# Side-chain swaps in a minibinder modelled against a GFA family protein

The starting design is an 83-residue minibinder that lays its first strand along a GFA family protein from Burkholderiaceae.

Target sequence: MVDGRPFNSTVCHCSDCRRAAAAPLVACFSVKSENFHLTRGTPRTFASSAWGTRSFCSECGTQLTFVHAELPGEVDVTTCSLDMPESIPPTDHVHTASRLPWMHLADALPKHSGRRPPV

Starting design: GSSSSRPAIFVVMVDKEDDRAEILLPRGMDRAEKEYIRRIAASYLEKGYTVELVFLDPEGRKRTVTAAPDELEKVRRVLRSLN

Computed backbone of the complex, before any changes:
């Protein structure tokens, strides 16, 4: 277990992520909640599913976080909400069973039809 | 451009095995945000961590500055250099 580092950096194809971001895919990563800092902005939260709560900036609309109900000590962060998203590249794709069929990606990253298996 | 309503997000990436904390700085920080980040960096330096600040310089180039535990002034200098 790598303490404090971002983990599970991925491209998510699930329909919940797609709807929340109004986008065909969403890059995101996980950190321990103590390592995520919002220093400016007005976050609003909503229950996006039975499994979790999302936050977004009410001033600009940027999607910020997802917290899974069973994992309250972790937070998933949208990679592109950071000013330097290239610093946290994805390591795989998840939920590719829900990939939109007109999305064609040329990368060689591992693809998981659903959730990534536990490590 | 600067926007006071745009979120400023940063993450701290901590490696306890190497006593290293990496902080990805947001753009467009005001004085209060710089002070908040300085306090977090200082807390890690006081614990003996090396702190790496990763940021975009005024020309948009990615830069990394590494501060050893006794180099808090280096952190202050970086934060002063950013608008």
């Amino acid at each position: 277990m790598v303490d404090g580092r971002p983990f599970n950096s991925t491209v998510c194809h699930c329909s919940d992520c797609r709807r929340a971001a109004a986008a065909p895919l969403v890059a995101c990563f996980s950190v321990k909640s103590e390592n995520f800092h919002l220093t400016r902005g007005t976050p609003r939260t909503f229950a996006s599913s039975a499994w979790g709560t999302r936050s977004f900036c009410s001033e600009c609309g940027t999607q910020l976080t997802f917290v899974h109900a069973e994992l309250p000590g972790e937070v998933d962060v949208t990679t592109c909400s950071l000013d330097m998203p290239e610093s946290i590249p994805p390591t795989d794709h998840v939920h590719t069973a829900s990939r939109l069929p007109w999305m064609h990606l040329a990368d060689a990253l591992p693809k998981h039809s659903g959730r990534r298996p536990p490590v | 451009g600067s926007s006071s309503s745009r979120p400023a997000i940063f993450v701290v990436m901590v490696d306890k095995e190497d006593d290293r904390a990496e902080i990805l700085l947001p753009r467009g920080m005001d004085r209060a945000e710089k002070e908040y980040i300085r306090r977090i960096a200082a807390s890690y330096l006081e614990k003996g961590y090396t702190v790496e600040l990763v940021f975009l310089d005024p020309e948009g180039r990615k830069r990394t500055v590494t501060a050893a535990p006794d180099e808090l002034e280096k952190v202050r200098r970086v934060l002063r250099s950013l608008n």

Binder residues 8 to 14 form backbone hydrogen bonds with the target's Arg40, Thr39, His37, Asn35 and Gly4. The binder's first helix lies over the target's His37, Thr39 and Arg40, while its other strands reach Met84, Ser87 and Ile88. All structures and binding outcomes here are computational estimates, and none comes from experiment. Each variant is built on and compared with the baseline, the best design up to that point.

## The edges of the interface

The first variant puts methionine in place of the binder's Lys16, a loop residue resting against the target's Asp3. Predicted binding is essentially unchanged, and the swap is not kept. Methionine finds no lasting partner, which suggests that the lysine contact contributes little.

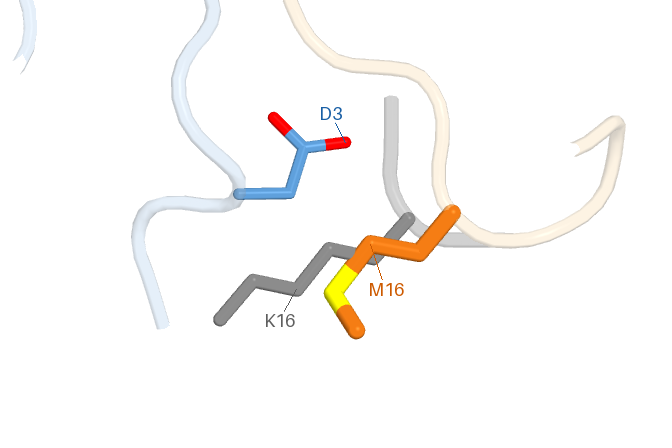
Methionine in place of Lys16 near the target's Asp3, with the old side chain in gray, the new one in orange and target residues in blue. Dashes in these pictures mark polar contacts in a single prediction; a bond that most other predictions lack is treated as absent in the text.

Next comes phenylalanine in place of Leu56, which touches the target's Met84 from the binder's third strand. The variant is a comparable predicted binder, so leucine stays. The ring keeps that contact, and the binder's Met13 and Lys62 now reach the target's Ile88 and Met84, respectively, without evident benefit.

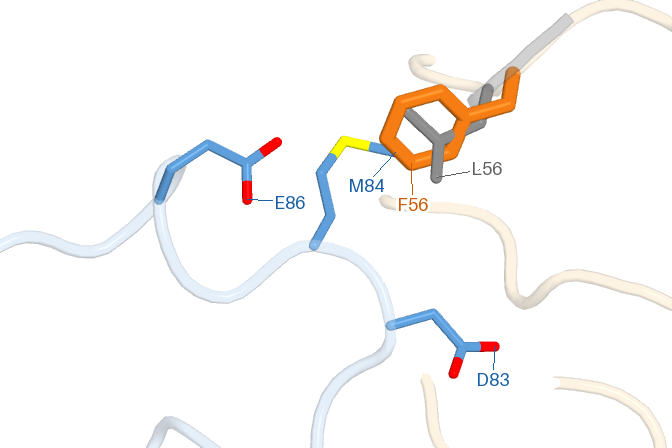
Phenylalanine in place of Leu56, beside the target's Asp83, Met84 and Glu86.

## The paired strand and its surroundings

One variant combines valine in place of Ala8 with arginine in place of Glu33. The binder's Ala8 bonds through its backbone to the target's Thr39 and Arg40, and its helical Glu33 forms a salt bridge with that arginine. This is a poorer predicted binder and is dropped. No reliable pose emerges. Crowding by the branched valine or repulsion between the arginines could be responsible.

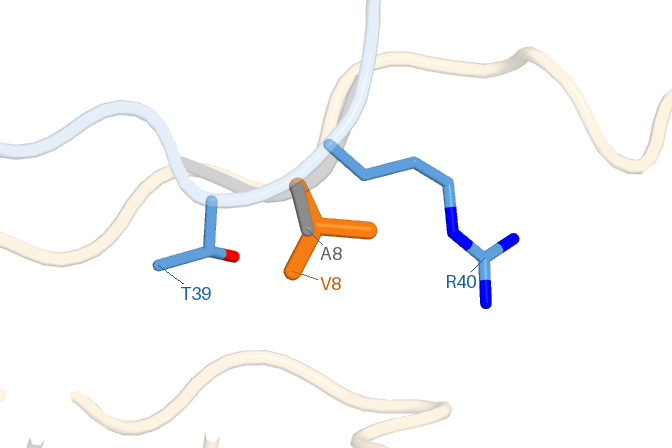
Valine in place of Ala8, with the target's Thr39 and Arg40.

Isoleucine in place of Pro7 comes with phenylalanine in place of Asp15. The binder's loop proline lies against the target's Cys57, Cys60 and Leu64, and the aspartate pairs with the target's Arg5. The result is a better predicted binder and becomes the baseline. Isoleucine retains the Cys57 and Leu64 contacts, while phenylalanine rests against Arg5 without a salt bridge. A branched hydrocarbon plausibly suits the nonpolar patch, but either swap could supply the gain.

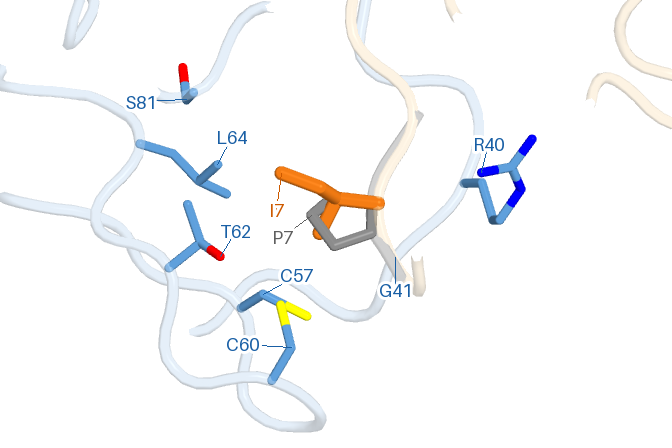
Isoleucine in place of Pro7, near the target's Cys57, Cys60 and Leu64.

The next variant has tyrosine in place of Arg27 and threonine in place of Glu33. The binder's Arg27 makes backbone hydrogen bonds to the target's Arg40 and Asp83, and Glu33 pairs with Arg40. Together the swaps give a poorer predicted binder and are discarded. Tyrosine holds only Asp83, and threonine bonds to the backbone of the target's Thr39. Both positions thus let go of Arg40, a likely cost.

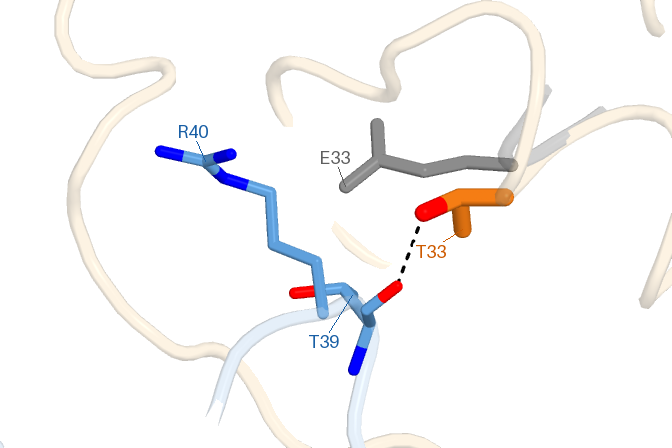
Threonine in place of Glu33, beside the target's Thr39 and Arg40.

Alanine is then tried in place of both Leu24, which meets the target's Ile88 from the binder's second strand, and Ile40, which meets the target's His37 from the helix. A poorer predicted binder results, and neither swap is kept. The complex cannot be modelled with confidence. Trimming these hydrophobic side chains may weaken the interface, the binder's own fold, or both.

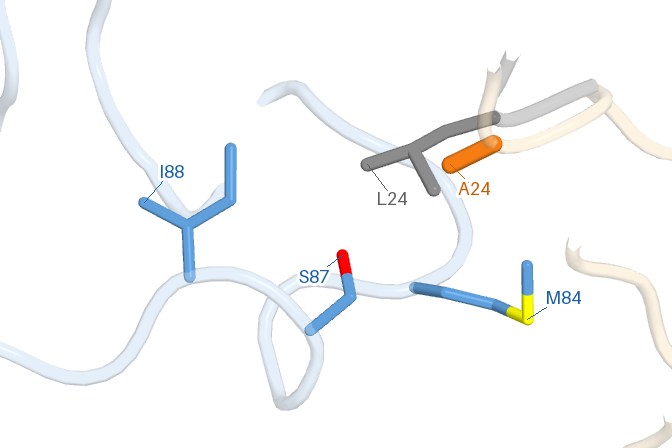
Alanine in place of Leu24, facing the target's Met84, Ser87 and Ile88.

Another variant has glutamine in place of both Ala8 and Phe10. The binder's Ala8 lies by the target's Thr39 and Arg40, and its Phe10 covers His37 and Thr39. It too is a poorer predicted binder and is set aside. The strand pairing survives and Gln8 adds a hydrogen bond to Thr39, but Gln10 no longer touches that threonine. The binder's Glu33 and Ile40 also lose contact with Thr39 and His37, respectively, suggesting that the helix sits less snugly.

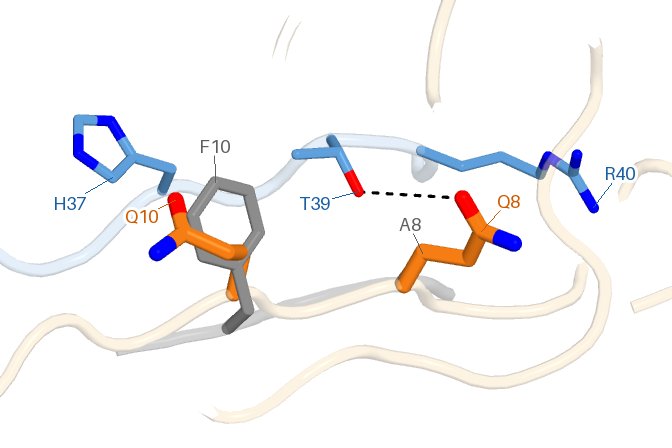
Glutamines in place of Ala8 and Phe10, with the target's His37, Thr39 and Arg40.

A single swap puts serine in place of the binder's Met13, a first-strand residue touching the target's Pro6. This yields a better predicted binder, which is carried forward. Serine only grazes the target's Gly4 and Pro6, so added contact does not explain the gain. A small side chain may let the target's N-terminal segment settle more easily.

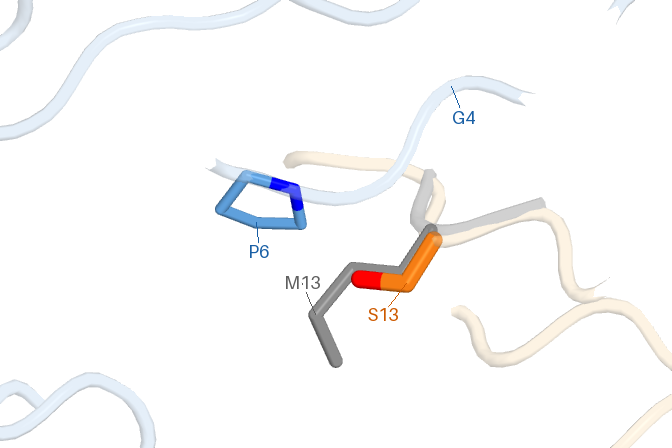
Serine in place of Met13, near the target's Gly4 and Pro6.

## The hydrophobic flank

Tyrosine in place of Glu17 is paired with isoleucine in place of Leu24. The binder's loop glutamate forms a salt bridge with the target's Arg5, though close to the like-charged Asp3, and the leucine touches the target's Ser87 and Ile88. The variant is a poorer predicted binder, leaving the baseline intact. Tyrosine moves to the target's Met1 and isoleucine to Met84, while the binder's Lys62 loses its hydrogen bond to Ser87. The new contacts apparently fail to replace the old.

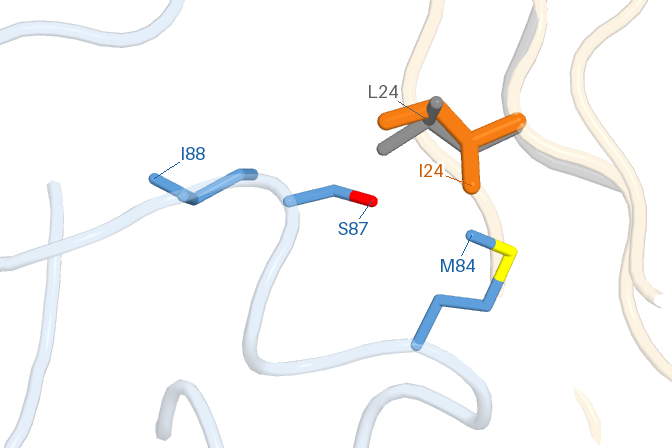
Isoleucine in place of Leu24, with the target's Met84, Ser87 and Ile88.

The following variant has leucine in place of Val11, which meets the target's Phe29, and lysine in place of Met29, a binder loop residue that just brushes the target's Arg40. This poorer predicted binder is not retained. Leucine additionally reaches the target's Phe36 and Leu82, but the binder's Glu17 and Leu24 lose their hold on the target's Arg5 and Ile88. Extra bulk may shift the binder, or the lysine's charge may be unwelcome near Arg40.

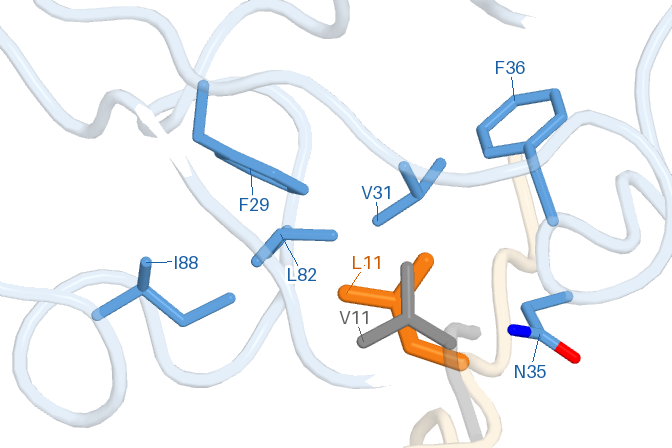
Leucine in place of Val11, among the target's Phe29, Phe36 and Leu82.

## Along the first strand

Glycine in place of Ala8 accompanies leucine in place of Ile9. The binder's alanine touches the target's Arg40, and the isoleucine sits among the target's Phe36, Leu38, Ser81 and Leu82. The pair makes a better predicted binder and enters the baseline. Glycine keeps the backbone bonds to the target's Thr39 and Arg40, and leucine has the same neighbours as isoleucine. Less crowding or a better-fitting hydrophobic shape could account for the gain.

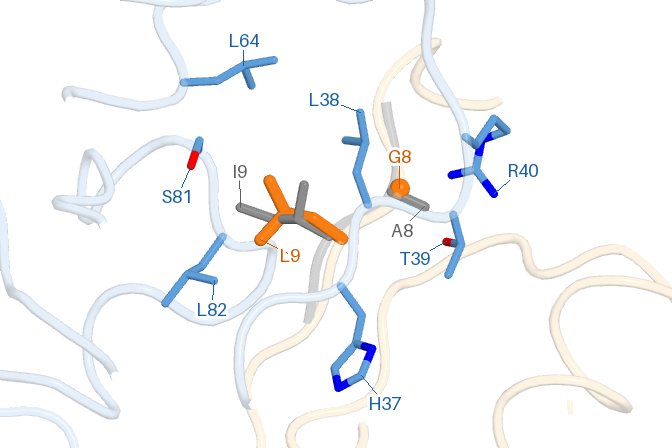
Leucine in place of Ile9 and glycine in place of Ala8, with the target's Leu38, Thr39, Arg40, Ser81 and Leu82.

Threonine is next tried in place of the binder's Val12, whose backbone pairs with the target's Asn35. The variant is an equivalent predicted binder, and valine remains. Threonine preserves the pairing and adds a hydrogen bond to Asn35, which may merely replace one to water.

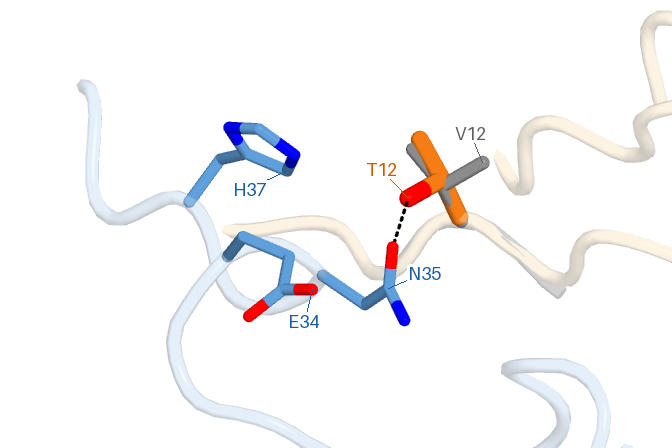
Threonine in place of Val12, near the target's Glu34, Asn35 and His37.

Valine in place of Gly8 is combined with histidine in place of Ser13. The binder's glycine bonds to the target's Thr39 and Arg40, while the serine skims the target's Gly4, Arg5 and Pro6. This is a much poorer predicted binder and is rejected. Valine now presses against Arg40, histidine meets the target's Pro6 and Ile88, and the binder's Ser5 and Ile7 lose their backbone bonds to Arg40. Either site may lack room for the added bulk.

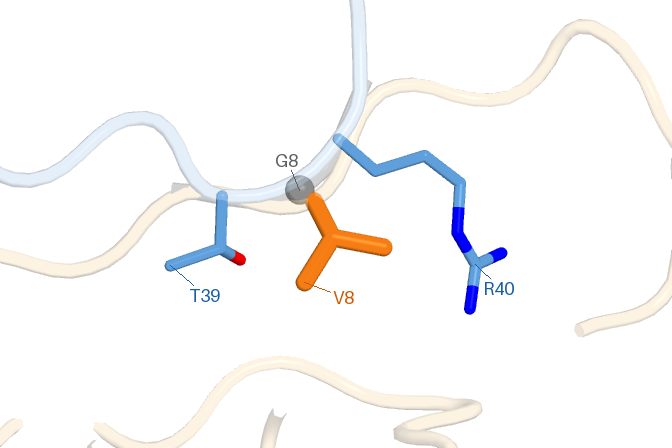
Valine in place of Gly8, beside the target's Thr39 and Arg40.

A further variant places alanine at two binder sites: in place of Val14, which touches and pairs with the target's Gly4, and in place of Gly28, whose backbone bonds to the target's Arg40. It proves a far poorer predicted binder and goes no further. Both alanines keep those contacts, although the binder's Arg27 loses its bond to Arg40 and its Arg6 leaves the target's Glu59. The contacts hardly explain so large a drop. The loop may need glycine's flexibility, or the strand may need valine's preference for sheets.

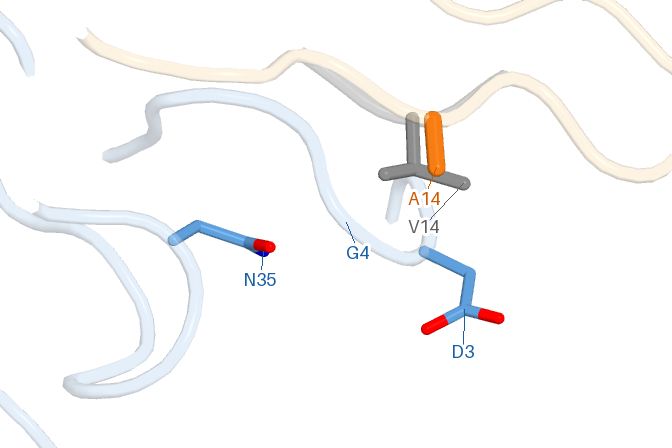
Alanine in place of Val14, with the target's Asp3, Gly4 and Asn35.

## Polarity and charge across the sheet

Glutamine in place of Val11 comes with arginine in place of Phe55. The binder's valine contacts the target's Phe29, whereas its third-strand phenylalanine is only marginally in reach of the target's Met84. The outcome is a much poorer predicted binder, and the baseline stands. With no dependable pose, the cause is uncertain. An amide is ill suited to the nonpolar surface at Phe29, and arginine could disturb the binder's fold.

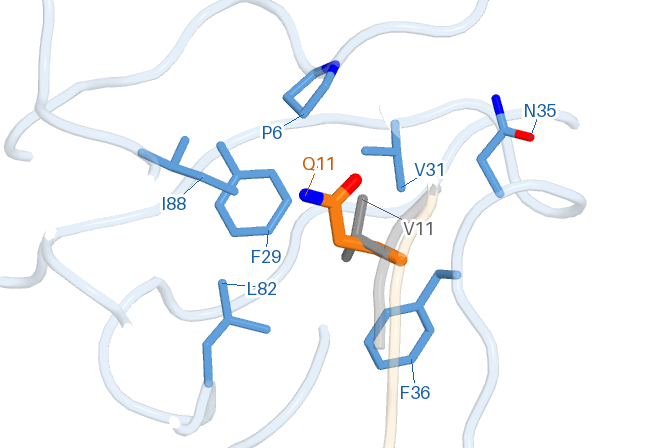
Glutamine in place of Val11, among the target's Phe29, Phe36, Leu82 and Ile88.

Arginine in place of Leu9 is tested with glycine in place of Phe15. The binder's leucine nestles among the target's Phe36, Leu38, Ser81 and Leu82, and its phenylalanine leans on the target's Arg5. This variant is also a far poorer predicted binder and is discarded. Its placement on the target is unresolved. Burying a charge among hydrophobic residues is probably costly, though glycine may also loosen the strand's end.

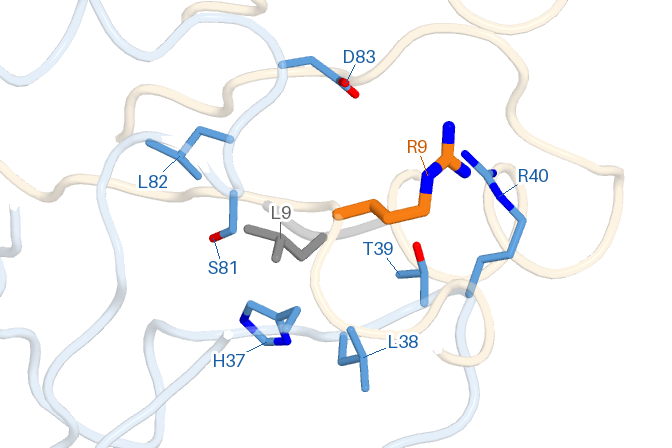
Arginine in place of Leu9 near the target's Leu38, Ser81 and Leu82, with the variant laid onto the earlier design's pose.

Aspartate alone is introduced in place of the binder's Gly8, whose backbone bonds to the target's Thr39 and Arg40. It gives a poorer predicted binder, so glycine stays. Aspartate does form a salt bridge with Arg40, but the binder's Ser5 and Ile7 lose their backbone bonds to it, as in the variant with valine and histidine. A side chain here seems to disrupt more than the charge pair repays.

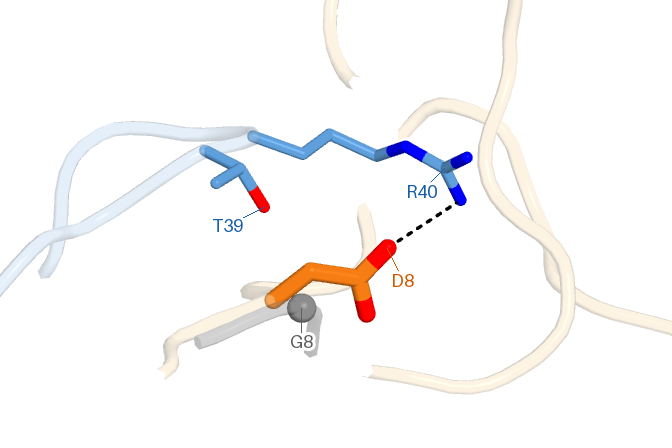
Aspartate in place of Gly8, with the target's Thr39 and Arg40.

Aspartate in place of Phe15 is joined by serine in place of Val54. The binder's phenylalanine rests on the target's Arg5, and its third-strand valine on the target's Met84. The variant is a better predicted binder and becomes the baseline. The restored aspartate regains its salt bridge with Arg5 despite the target's nearby Asp3, and the binder's Val14 adds a backbone bond to Arg5. Serine has little contact with Met84. Firmer pairing around Arg5 is a plausible cause, although the swaps are not separated.

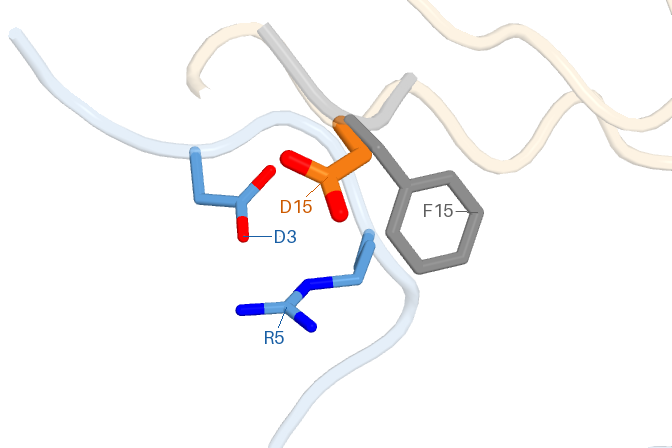
Aspartate in place of Phe15, near the target's Asp3 and Arg5.

Leucine in place of Phe10 is paired with serine in place of Gly28. The binder's phenylalanine covers the target's His37 and Thr39, and the glycine bonds to the target's Arg40. This is neither a better nor a poorer predicted binder, and the swaps are not adopted. Leucine keeps the ring's contacts, suggesting that aromaticity is dispensable. The binder's residues 7, 27 and 28 lose backbone bonds to Arg40 while its Arg6 gains one, so glycine at 28 does not appear essential either.

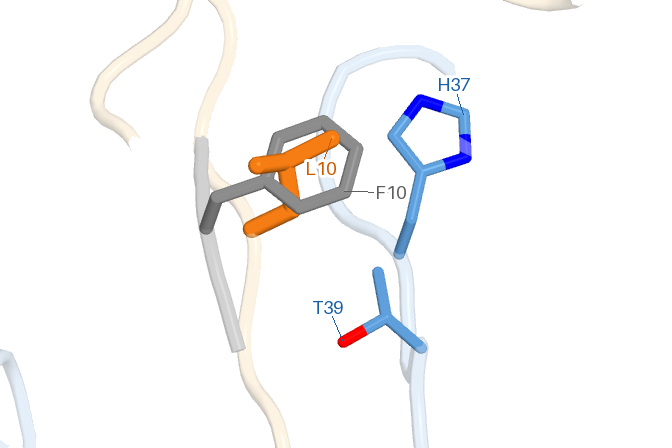
Leucine in place of Phe10, against the target's His37 and Thr39.

## What the predictions favor

The best design overall is the baseline that gains Asp15 and Ser54. It is a far better predicted binder than the start, with a confidently modelled interface. It differs from the start at Ile7, Gly8, Leu9, Ser13 and Ser54, position 15 having returned to aspartate.

Final design: GSSSSRIGLFVVSVDKEDDRAEILLPRGMDRAEKEYIRRIAASYLEKGYTVELSFLDPEGRKRTVTAAPDELEKVRRVLRSLN

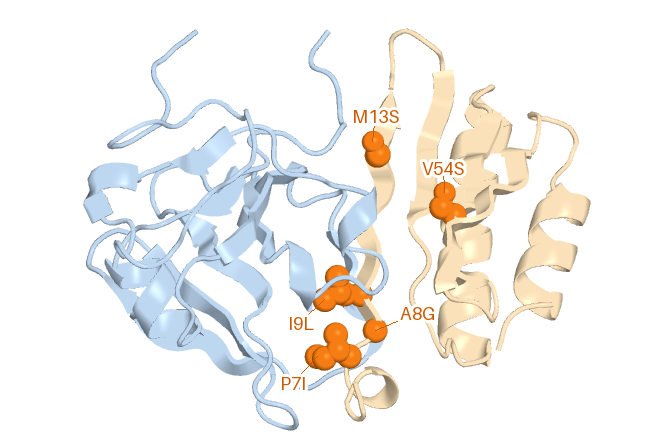
The whole final complex, with the target in pale blue, the binder in pale orange and side chains that differ from the start as orange spheres.

The predictions favor a binder strand paired by its backbone from the target's Arg40 to Asn35 and onward to Gly4 and Arg5. Hydrophobic side chains suit binder position 7 against the target's Cys57, Cys60 and Leu64, position 9 against Leu38 and Leu82, and position 10 over His37 and Thr39. Valine is favored at 11, facing the target's Phe29, and small residues at 8 and 13, with glycine and serine faring best.

Around the strand, the favored designs keep the binder's Val14, Leu24 and Ile40, a glutamate at 33 to pair with the target's Arg40, and a loop at 27 and 28 that reaches Arg40 and Asp83. Aspartate at 15 complements the target's Arg5. Most of these preferences come from paired swaps and remain tentative.

The predictions argue against bulk at binder positions 8 and 13, polar or charged residues at 9 and 11, and giving up the salt bridge at 33. An extra hydrogen bond or salt bridge is not enough in itself, particularly when the backbone bonds around the target's Arg40 are lost in exchange.